# Designing a minibinder against the HicA toxin

A protein surface rich in lysine and arginine poses an awkward chemical problem. These side chains are charged at the tip, greasy along the stem and flexible throughout, and burying them means displacing water. Our site, on the HicA toxin of a *Nitrosomonas nitrosa* toxin-antitoxin system, mixes them with polar and hydrophobic residues across helices, strands and loops.

Target sequence: MLQSWHHDTPEKYIDPLLVTEYSYTMNKADKLIEKLRNSPNGIGFTDFEAALARLGWKFDRQSGSHRLWISPKGARLPLQANGPKAKGYQVKQFLKIYDQEEKI

Starting binder, 74 residues: QSIYADLAEDLDDEDYYDLIEDAYYLQQDIAEIAEGFDDEDADDFEYLIAQYQELLPILLIAAKKIKKKKKKAA

The two are predicted to dock like this:
């Protein structure tokens, strides 16, 4: 009867797997990604663009209120700079791209 | 490129309102480029048009969800 080990932690199993994955460089970007997964509506627009820059994304151009960012692998993410907060759906778009590119 | 279409199933109500607002401003951005269009603007124009075309199906979904929301709230 050893089923507790599989979904053991109440929220997350963190110990050796997290350490093995990439513990050398706990940085602001890694913490920010985890924060975005938990609360996509909880980041300021400027902070969100700073996170993109830290992850190697490049700002490409602005056309009106539309700011285009390019991922390290060439994916395009247009951001709408309308207000102090990043829009939750754009954060969710980023996370989908980020997860796809990290799985390589 | 079609990340708007992939997102439609994951969006909440706040996301739909944000998408509608984004579509409004995207239309404005396209109009501004079209008014001053030259060869250097061609890539931006094509890019924004493509984004607008990707947004249209999501806008239809958002409109349905807003109508449904009003019915429920009223």
């Amino acid at each position: 009867m050893l089923q507790s080990w599989h979904h053991d932690t109440p929220e997350k199993y963190i110990d050796p797997l997290l350490v093995t994955e990439y513990s050398y460089t706990m940085n602001k970007a890694d913490k920010l990604i985890e924060k975005l997964r938990n609360s996509p509506n909880g980041i300021g627009f400027t902070d969100f663009e700073a996170a993109l820059a830290r992850l190697g994304w490049k700002f490409d151009r602005q056309s009106g209120s539309h700011r285009l960012w390019i991922s390290p692998k060439g994916a395009r993410l247009p951001l709408q700079a309308n207000g102090p907060k990043a829009k939750g759906y754009q954060v969710k778009q980023f996370l989908k791209i980020y997860d796809q590119e990290e799985k390589i | 490129q079609s990340i708007y279409a992939d997102l439609a199933e994951d969006l909440d109500d706040e996301d739909y309102y944000d998408l509608i607002e984004d579509a409004y401003y995207l239309q404005q951005d396209i109009a501004e480029i079209a008014e001053g269009f030259d060869d250097e603007d061609a890539d931006d124009f094509e890019y924004l048009i493509a984004q607008y075309q990707e947004l249209l199906p999501i806008l239809l979904i958002a409109a349905k969800k807003i109508k449904k929301k009003k019915k429920k709230a009223a």

All structures and effects here come from a prediction model, and real binding may differ. Each variant is compared with the baseline, the best design so far. Replacements are always in the binder.

## 1. D44->N

A change is made to the binder's third helix: D44->N. The predicted outcome for binding is essentially no change. Neither the starting design nor this variant docks convincingly, so there are no contacts to interpret. The start remains the baseline.

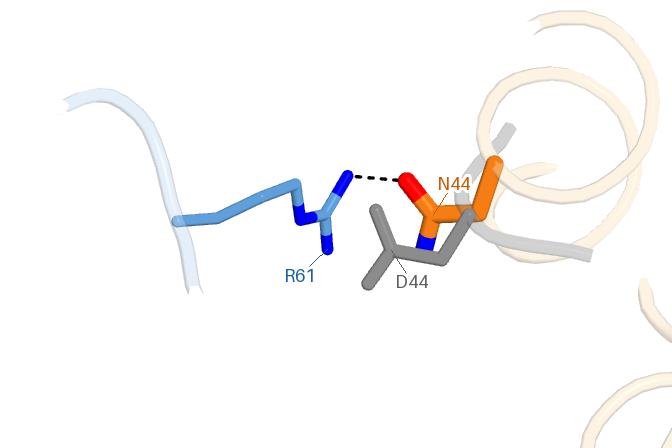
D44->N near target R61, with the old side chain gray, the new one orange and target residues blue. These views use one predicted model apiece and draw its polar contacts as dashes; the description keeps to bonds found in a majority of the models.

## 2. Y47->I

In silico, Y47->I is expected to raise affinity greatly. The binder now finds a credible pose, with I47 on helix 3 resting against target L68 and R76. A compact hydrophobic group probably fits the leucine and the arginine's stem better than a bulky phenol does. This becomes the baseline.

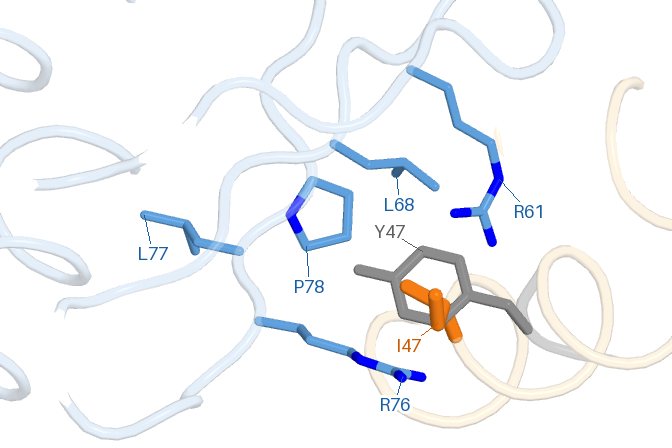
Y47->I with target R61, L68, R76 and P78.

## 3. D44->N

In our computational screen, D44->N on the new baseline is predicted to weaken binding. Aspartate forms a salt bridge with target R61 and a hydrogen bond with S63, whereas asparagine merely leans on S63. The charge seems to matter now that the binder has a defined pose. D44 stays.

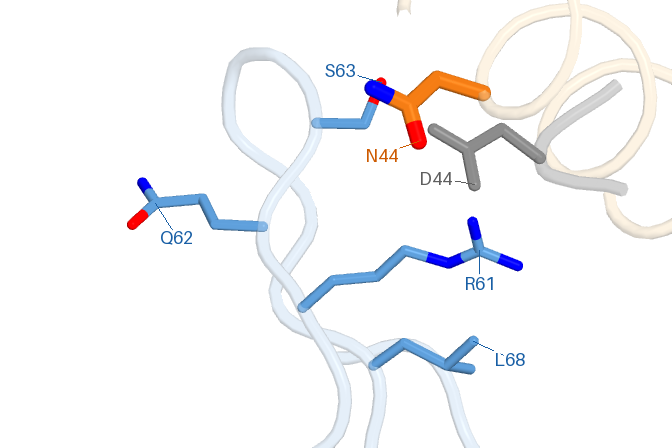
D44->N with target R61, Q62, S63 and L68.

## 4. I47->M

The next replacement is I47->M, and the predicted outcome is a steep decline. Methionine keeps target L68 but trades R76 for R61 and H66, while binder D6 loses its salt bridge to target K96. A longer, floppier side chain may seat the helix less well, so isoleucine is kept.

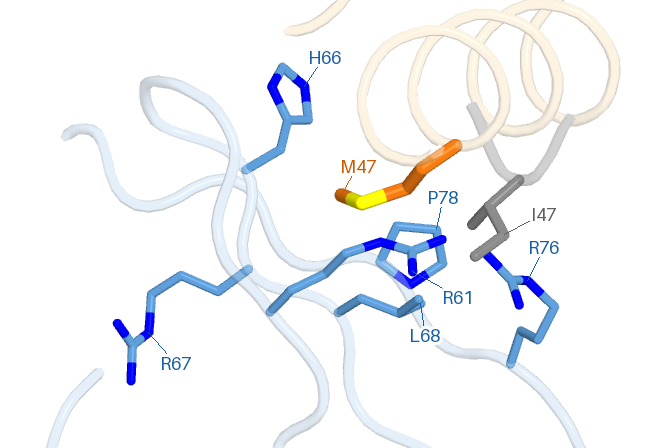
I47->M with target R61, H66, L68 and R76.

## 5. D15->V

Modelling suggests that D15->V should lower affinity sharply. On helix 2, D15 hydrogen-bonds to the backbone of target Y89, lies against that residue and pairs with K92. Valine can make neither polar interaction, which may explain why the variant has no reliable pose. It is dropped.

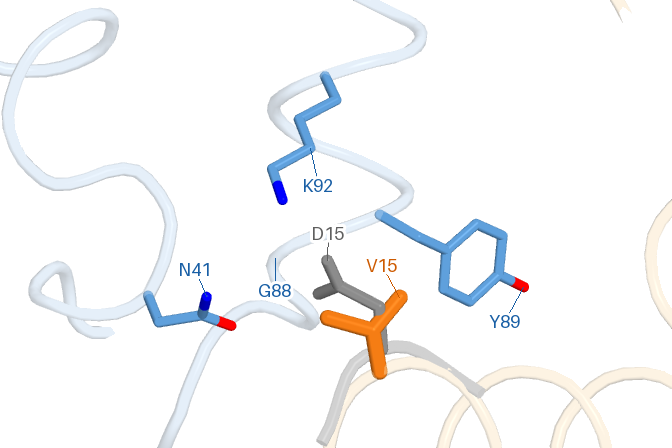
D15->V laid onto the earlier pose, with target N41, G88, Y89 and K92.

## 6. L26->Y and A50->Q

Together, L26->Y and A50->Q are predicted to strengthen binding. Position 26, on helix 2, touches target H66 before and after, and an aromatic ring may suit that histidine better. Position 50, on helix 3, has no lasting target contact either way. Binder D29 gains contact with target S65, although binder D43 loses its salt bridges to R61 and R76. Neither replacement can be credited alone, and both enter the baseline.

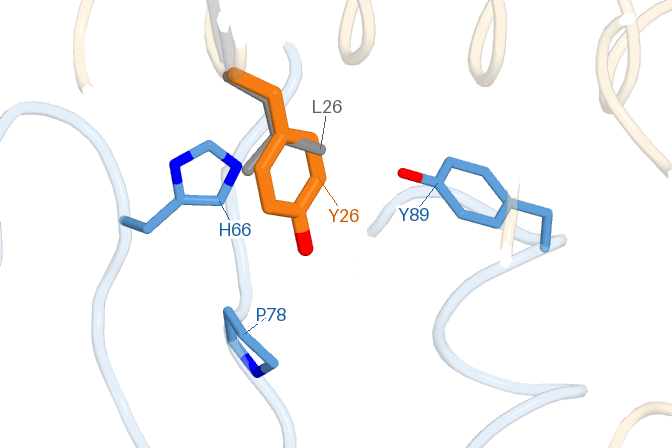
L26->Y with target H66, P78 and Y89.

## 7. D15->E

The binder receives D15->E, and the computed outcome for binding is a large decline. Glutamate keeps the salt bridge with target K92, but hydrogen-bonds to N41 instead of the Y89 backbone. Taken with the valine result, this suggests that the position needs aspartate's short reach as well as its charge. D15 stays.

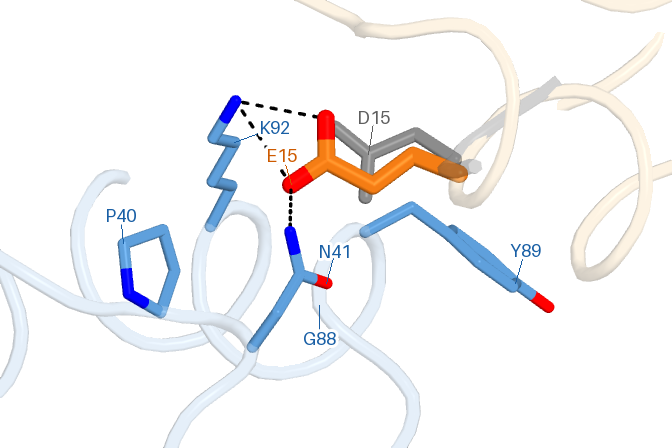
D15->E with target N41, G88, Y89 and K92.

## 8. D10->Y

In silico, D10->Y is expected to cut affinity severely. D10, on helix 1, has a salt bridge with target K96 and a backbone hydrogen bond with K92. With tyrosine, the model can no longer place the binder with confidence, plausibly because a bulky neutral ring is a poor partner for these lysines. Aspartate is retained.

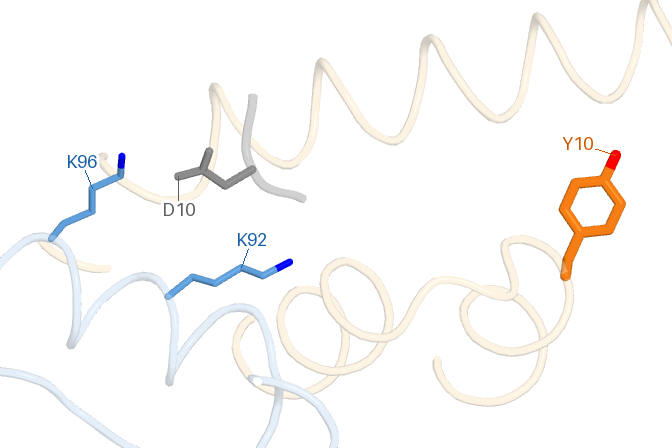
D10->Y laid onto the earlier pose, with target K92 and K96.

## 9. L55->I

Our screen predicts that L55->I weakens binding considerably. Leucine reaches from helix 3 to target Y89, while isoleucine makes no consistent target contact. The two are isomers, so shape is the likely cause: branching nearer the backbone may leave the tyrosine out of reach. L55 stays.

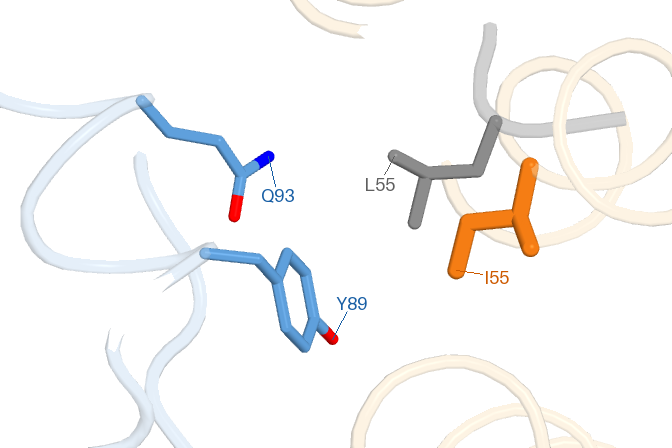
L55->I with target Y89 and Q93.

## 10. L7->R and D44->E

Two changes are made, L7->R and D44->E, and the predicted outcome is a decline. L7, on helix 1, nestles against target K92 and K96, whereas arginine only grazes Q93 and K96, perhaps repelled by the like charge. E44 keeps the hydrogen bond to target S63 but loses the R61 salt bridge. Either could be responsible, and neither is kept.

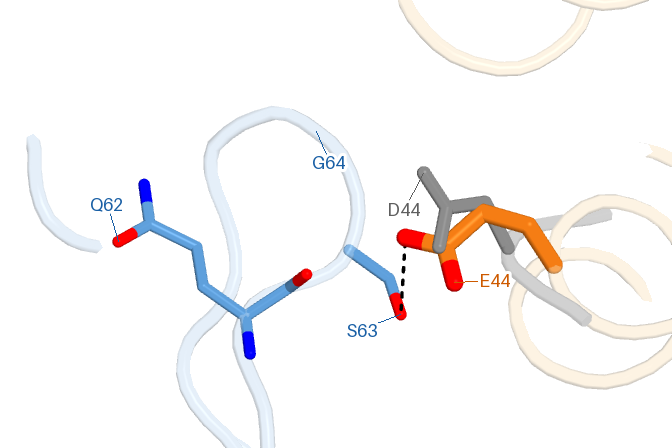
D44->E with target Q62, S63 and G64, the old binder laid onto the new pose.

## 11. E21->K and D22->N

In the model, E21->K with D22->N should lower affinity markedly. Reversing the charge at 21 removes a salt bridge to target K87. Its helix 2 neighbour D22 hydrogen-bonds to target H66, Y89 and Q90, of which asparagine retains just Y89. Both losses look costly, but their effects cannot be separated. The baseline stands.

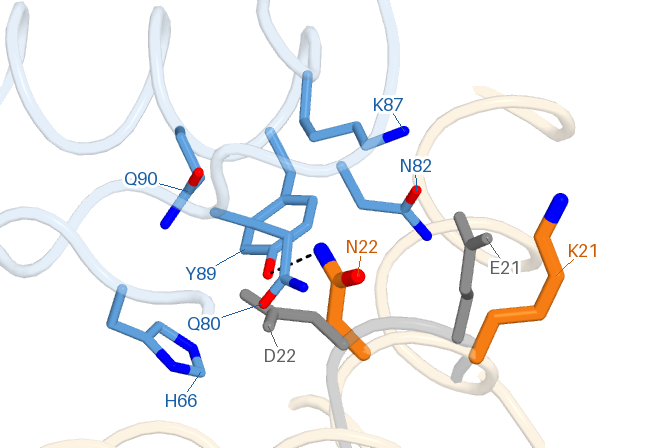
E21->K and D22->N with target H66, K87, Y89 and Q90.

## 12. Q51->D

In our computational screen, Q51->D is predicted to strengthen binding. This helix 3 position keeps its contact with target P78 and adds a salt bridge to R76. Supplying that arginine with a counter-charge is the likeliest explanation, though contacts near the binder's N-terminus also rearrange. D51 joins the baseline.

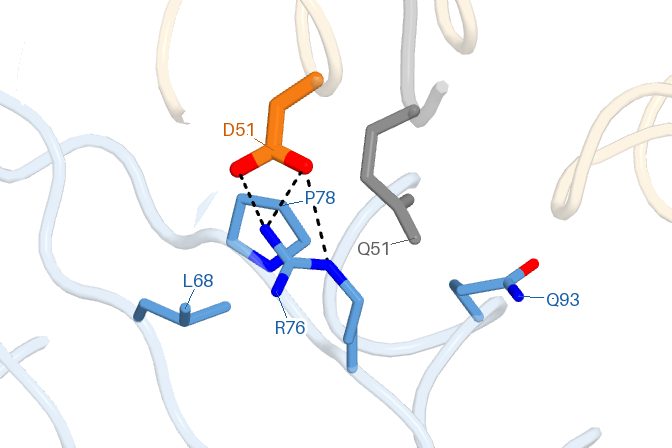
Q51->D with target L68, R76 and P78.

## 13. Y25->H

Helix 2 receives Y25->H, and the predicted outcome for binding is a decline. Tyrosine lies across target Q80 and N82. The smaller histidine gains a hydrogen bond to Q80 but lets go of N82, so broad coverage may be worth more here than the added bond. Y25 stays.

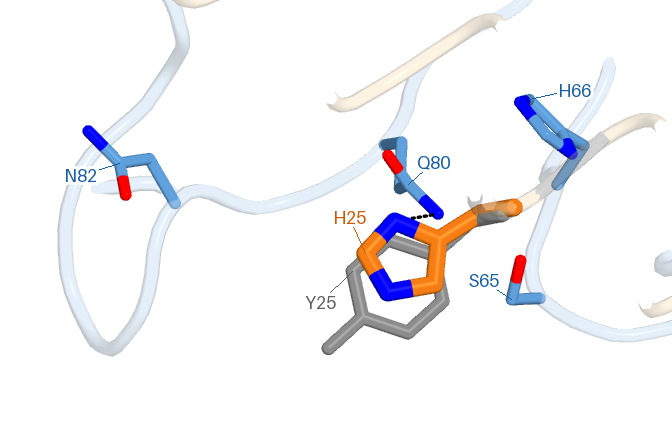
Y25->H with target S65, H66, Q80 and N82.

## 14. Y4->F and I47->M

In silico, Y4->F with I47->M is expected to lower affinity. Y4, in the N-terminal loop, rests on target Q93, which phenylalanine hardly reaches. I47 contacts target R61 in this baseline, and methionine spreads further, onto S63, H66 and L68. Methionine fared poorly alone too, but a contribution from F4 cannot be excluded. Neither is carried forward.

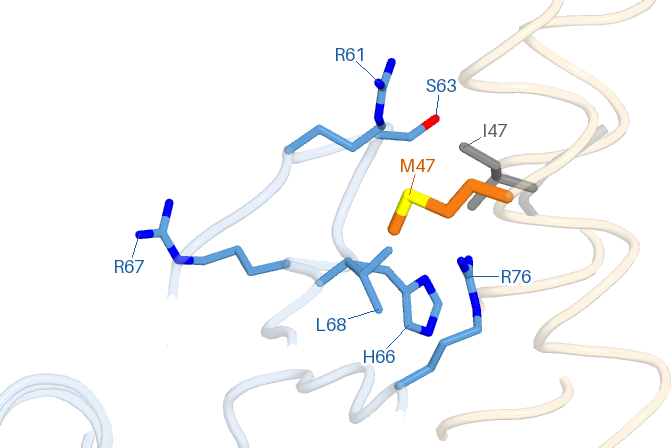
I47->M with target R61, S63, H66 and L68.

## 15. D29->E

The screen predicts that D29->E weakens binding substantially. From helix 2, D29 tucks against the target's G64–S65 loop, hydrogen-bonding to the backbone and side chain of S65 and to H66. Glutamate holds S65 but loses G64 and H66, suggesting that it is too long for this turn. D29 stays.

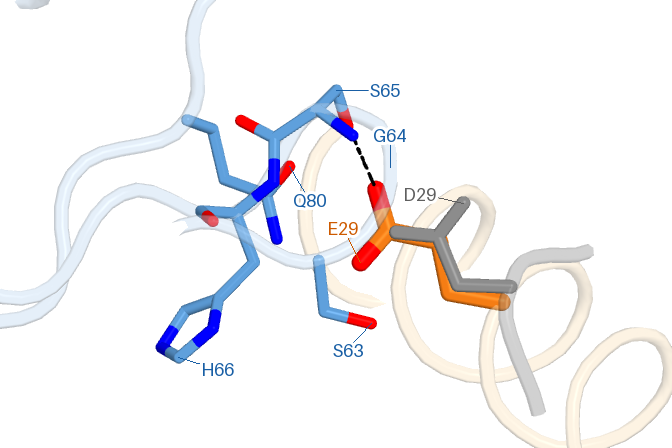
D29->E with target G64, S65 and H66.

## 16. I3->F

A change is made to the N-terminal loop: I3->F. The predicted outcome is a large decline. The ring touches target Q93, K96, I97 and Q100, but the backbone hydrogen bond to Q93 disappears. Binder Y4, D6 and L7 also lose packing against target Q93, K96 and Y89, respectively. Accommodating the ring may displace its neighbours, and I3 is kept.

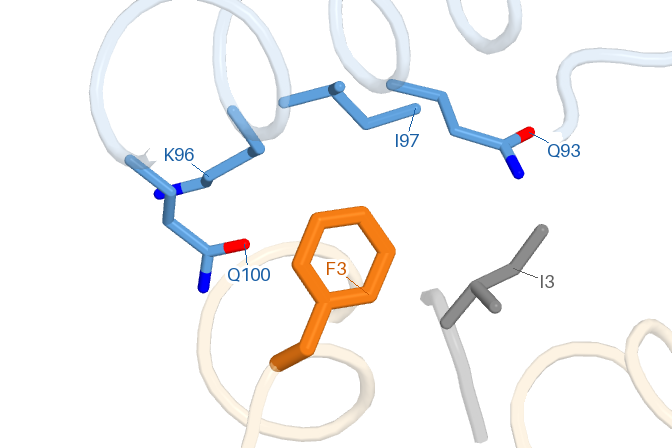
I3->F with target Q93, K96, I97 and Q100, the old binder laid onto the new pose.

## 17. D22->E

Modelling indicates that D22->E should lower affinity drastically. Aspartate sits against target Q80 and Y89 while hydrogen-bonding to H66, Y89 and Q90. Glutamate leaves the binder without a dependable pose. As the charge is unchanged, the extra methylene probably disrupts a tightly spaced network. D22 stays.

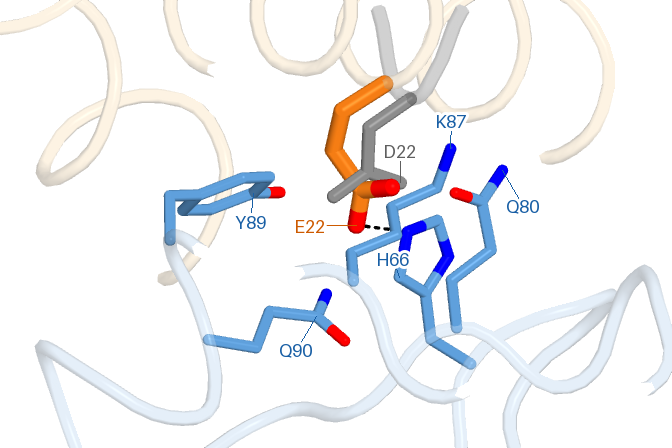
D22->E with target H66, Q80, Y89 and Q90.

## What this target wants

The best design is variant 12, carrying Y47->I, L26->Y, A50->Q and Q51->D. It is predicted to bind far better than the start, with a confidently modelled interface.

Final sequence: QSIYADLAEDLDDEDYYDLIEDAYYYQQDIAEIAEGFDDEDADDFEILIQDYQELLPILLIAAKKIKKKKKKAA

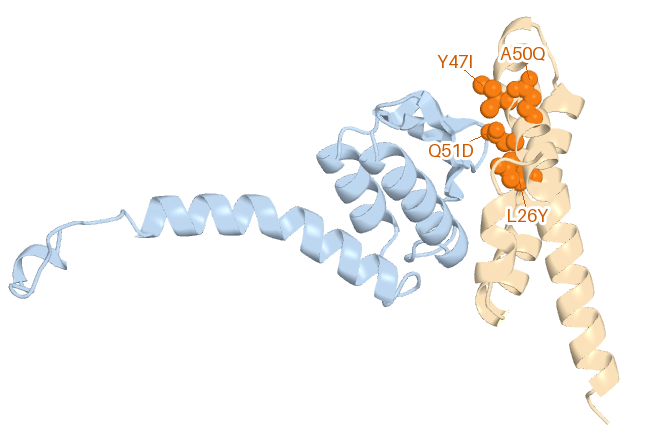
The final complex, with the target pale blue, the binder pale orange and side chains that differ from the start as orange spheres.

The predictions favor acidic binder residues facing the target's positive charges: D10 with K96, D15 with K92, E21 with K87, D44 with R61 and D51 with R76. Length matters too. Binder positions 15, 22 and 29 favor aspartate, whose short reach appears to suit the hydrogen bonds around target Y89, H66 and S65.

Among the binder's packing residues, the model prefers compact isoleucine at 47, leucine at 55 against target Y89, and tyrosine at 25 across target Q80 and N82. Binder L7 against the lysine stems and Y26 against target H66 also belong to the favored design, though neither was tested alone.

The predictions argue against removing the paired acids, lengthening the closely fitted aspartates, or putting large rings at binder positions 3, 10 or 47. Touching more of the target is not enough: F3 and M47 both do so, and both are predicted to bind less well.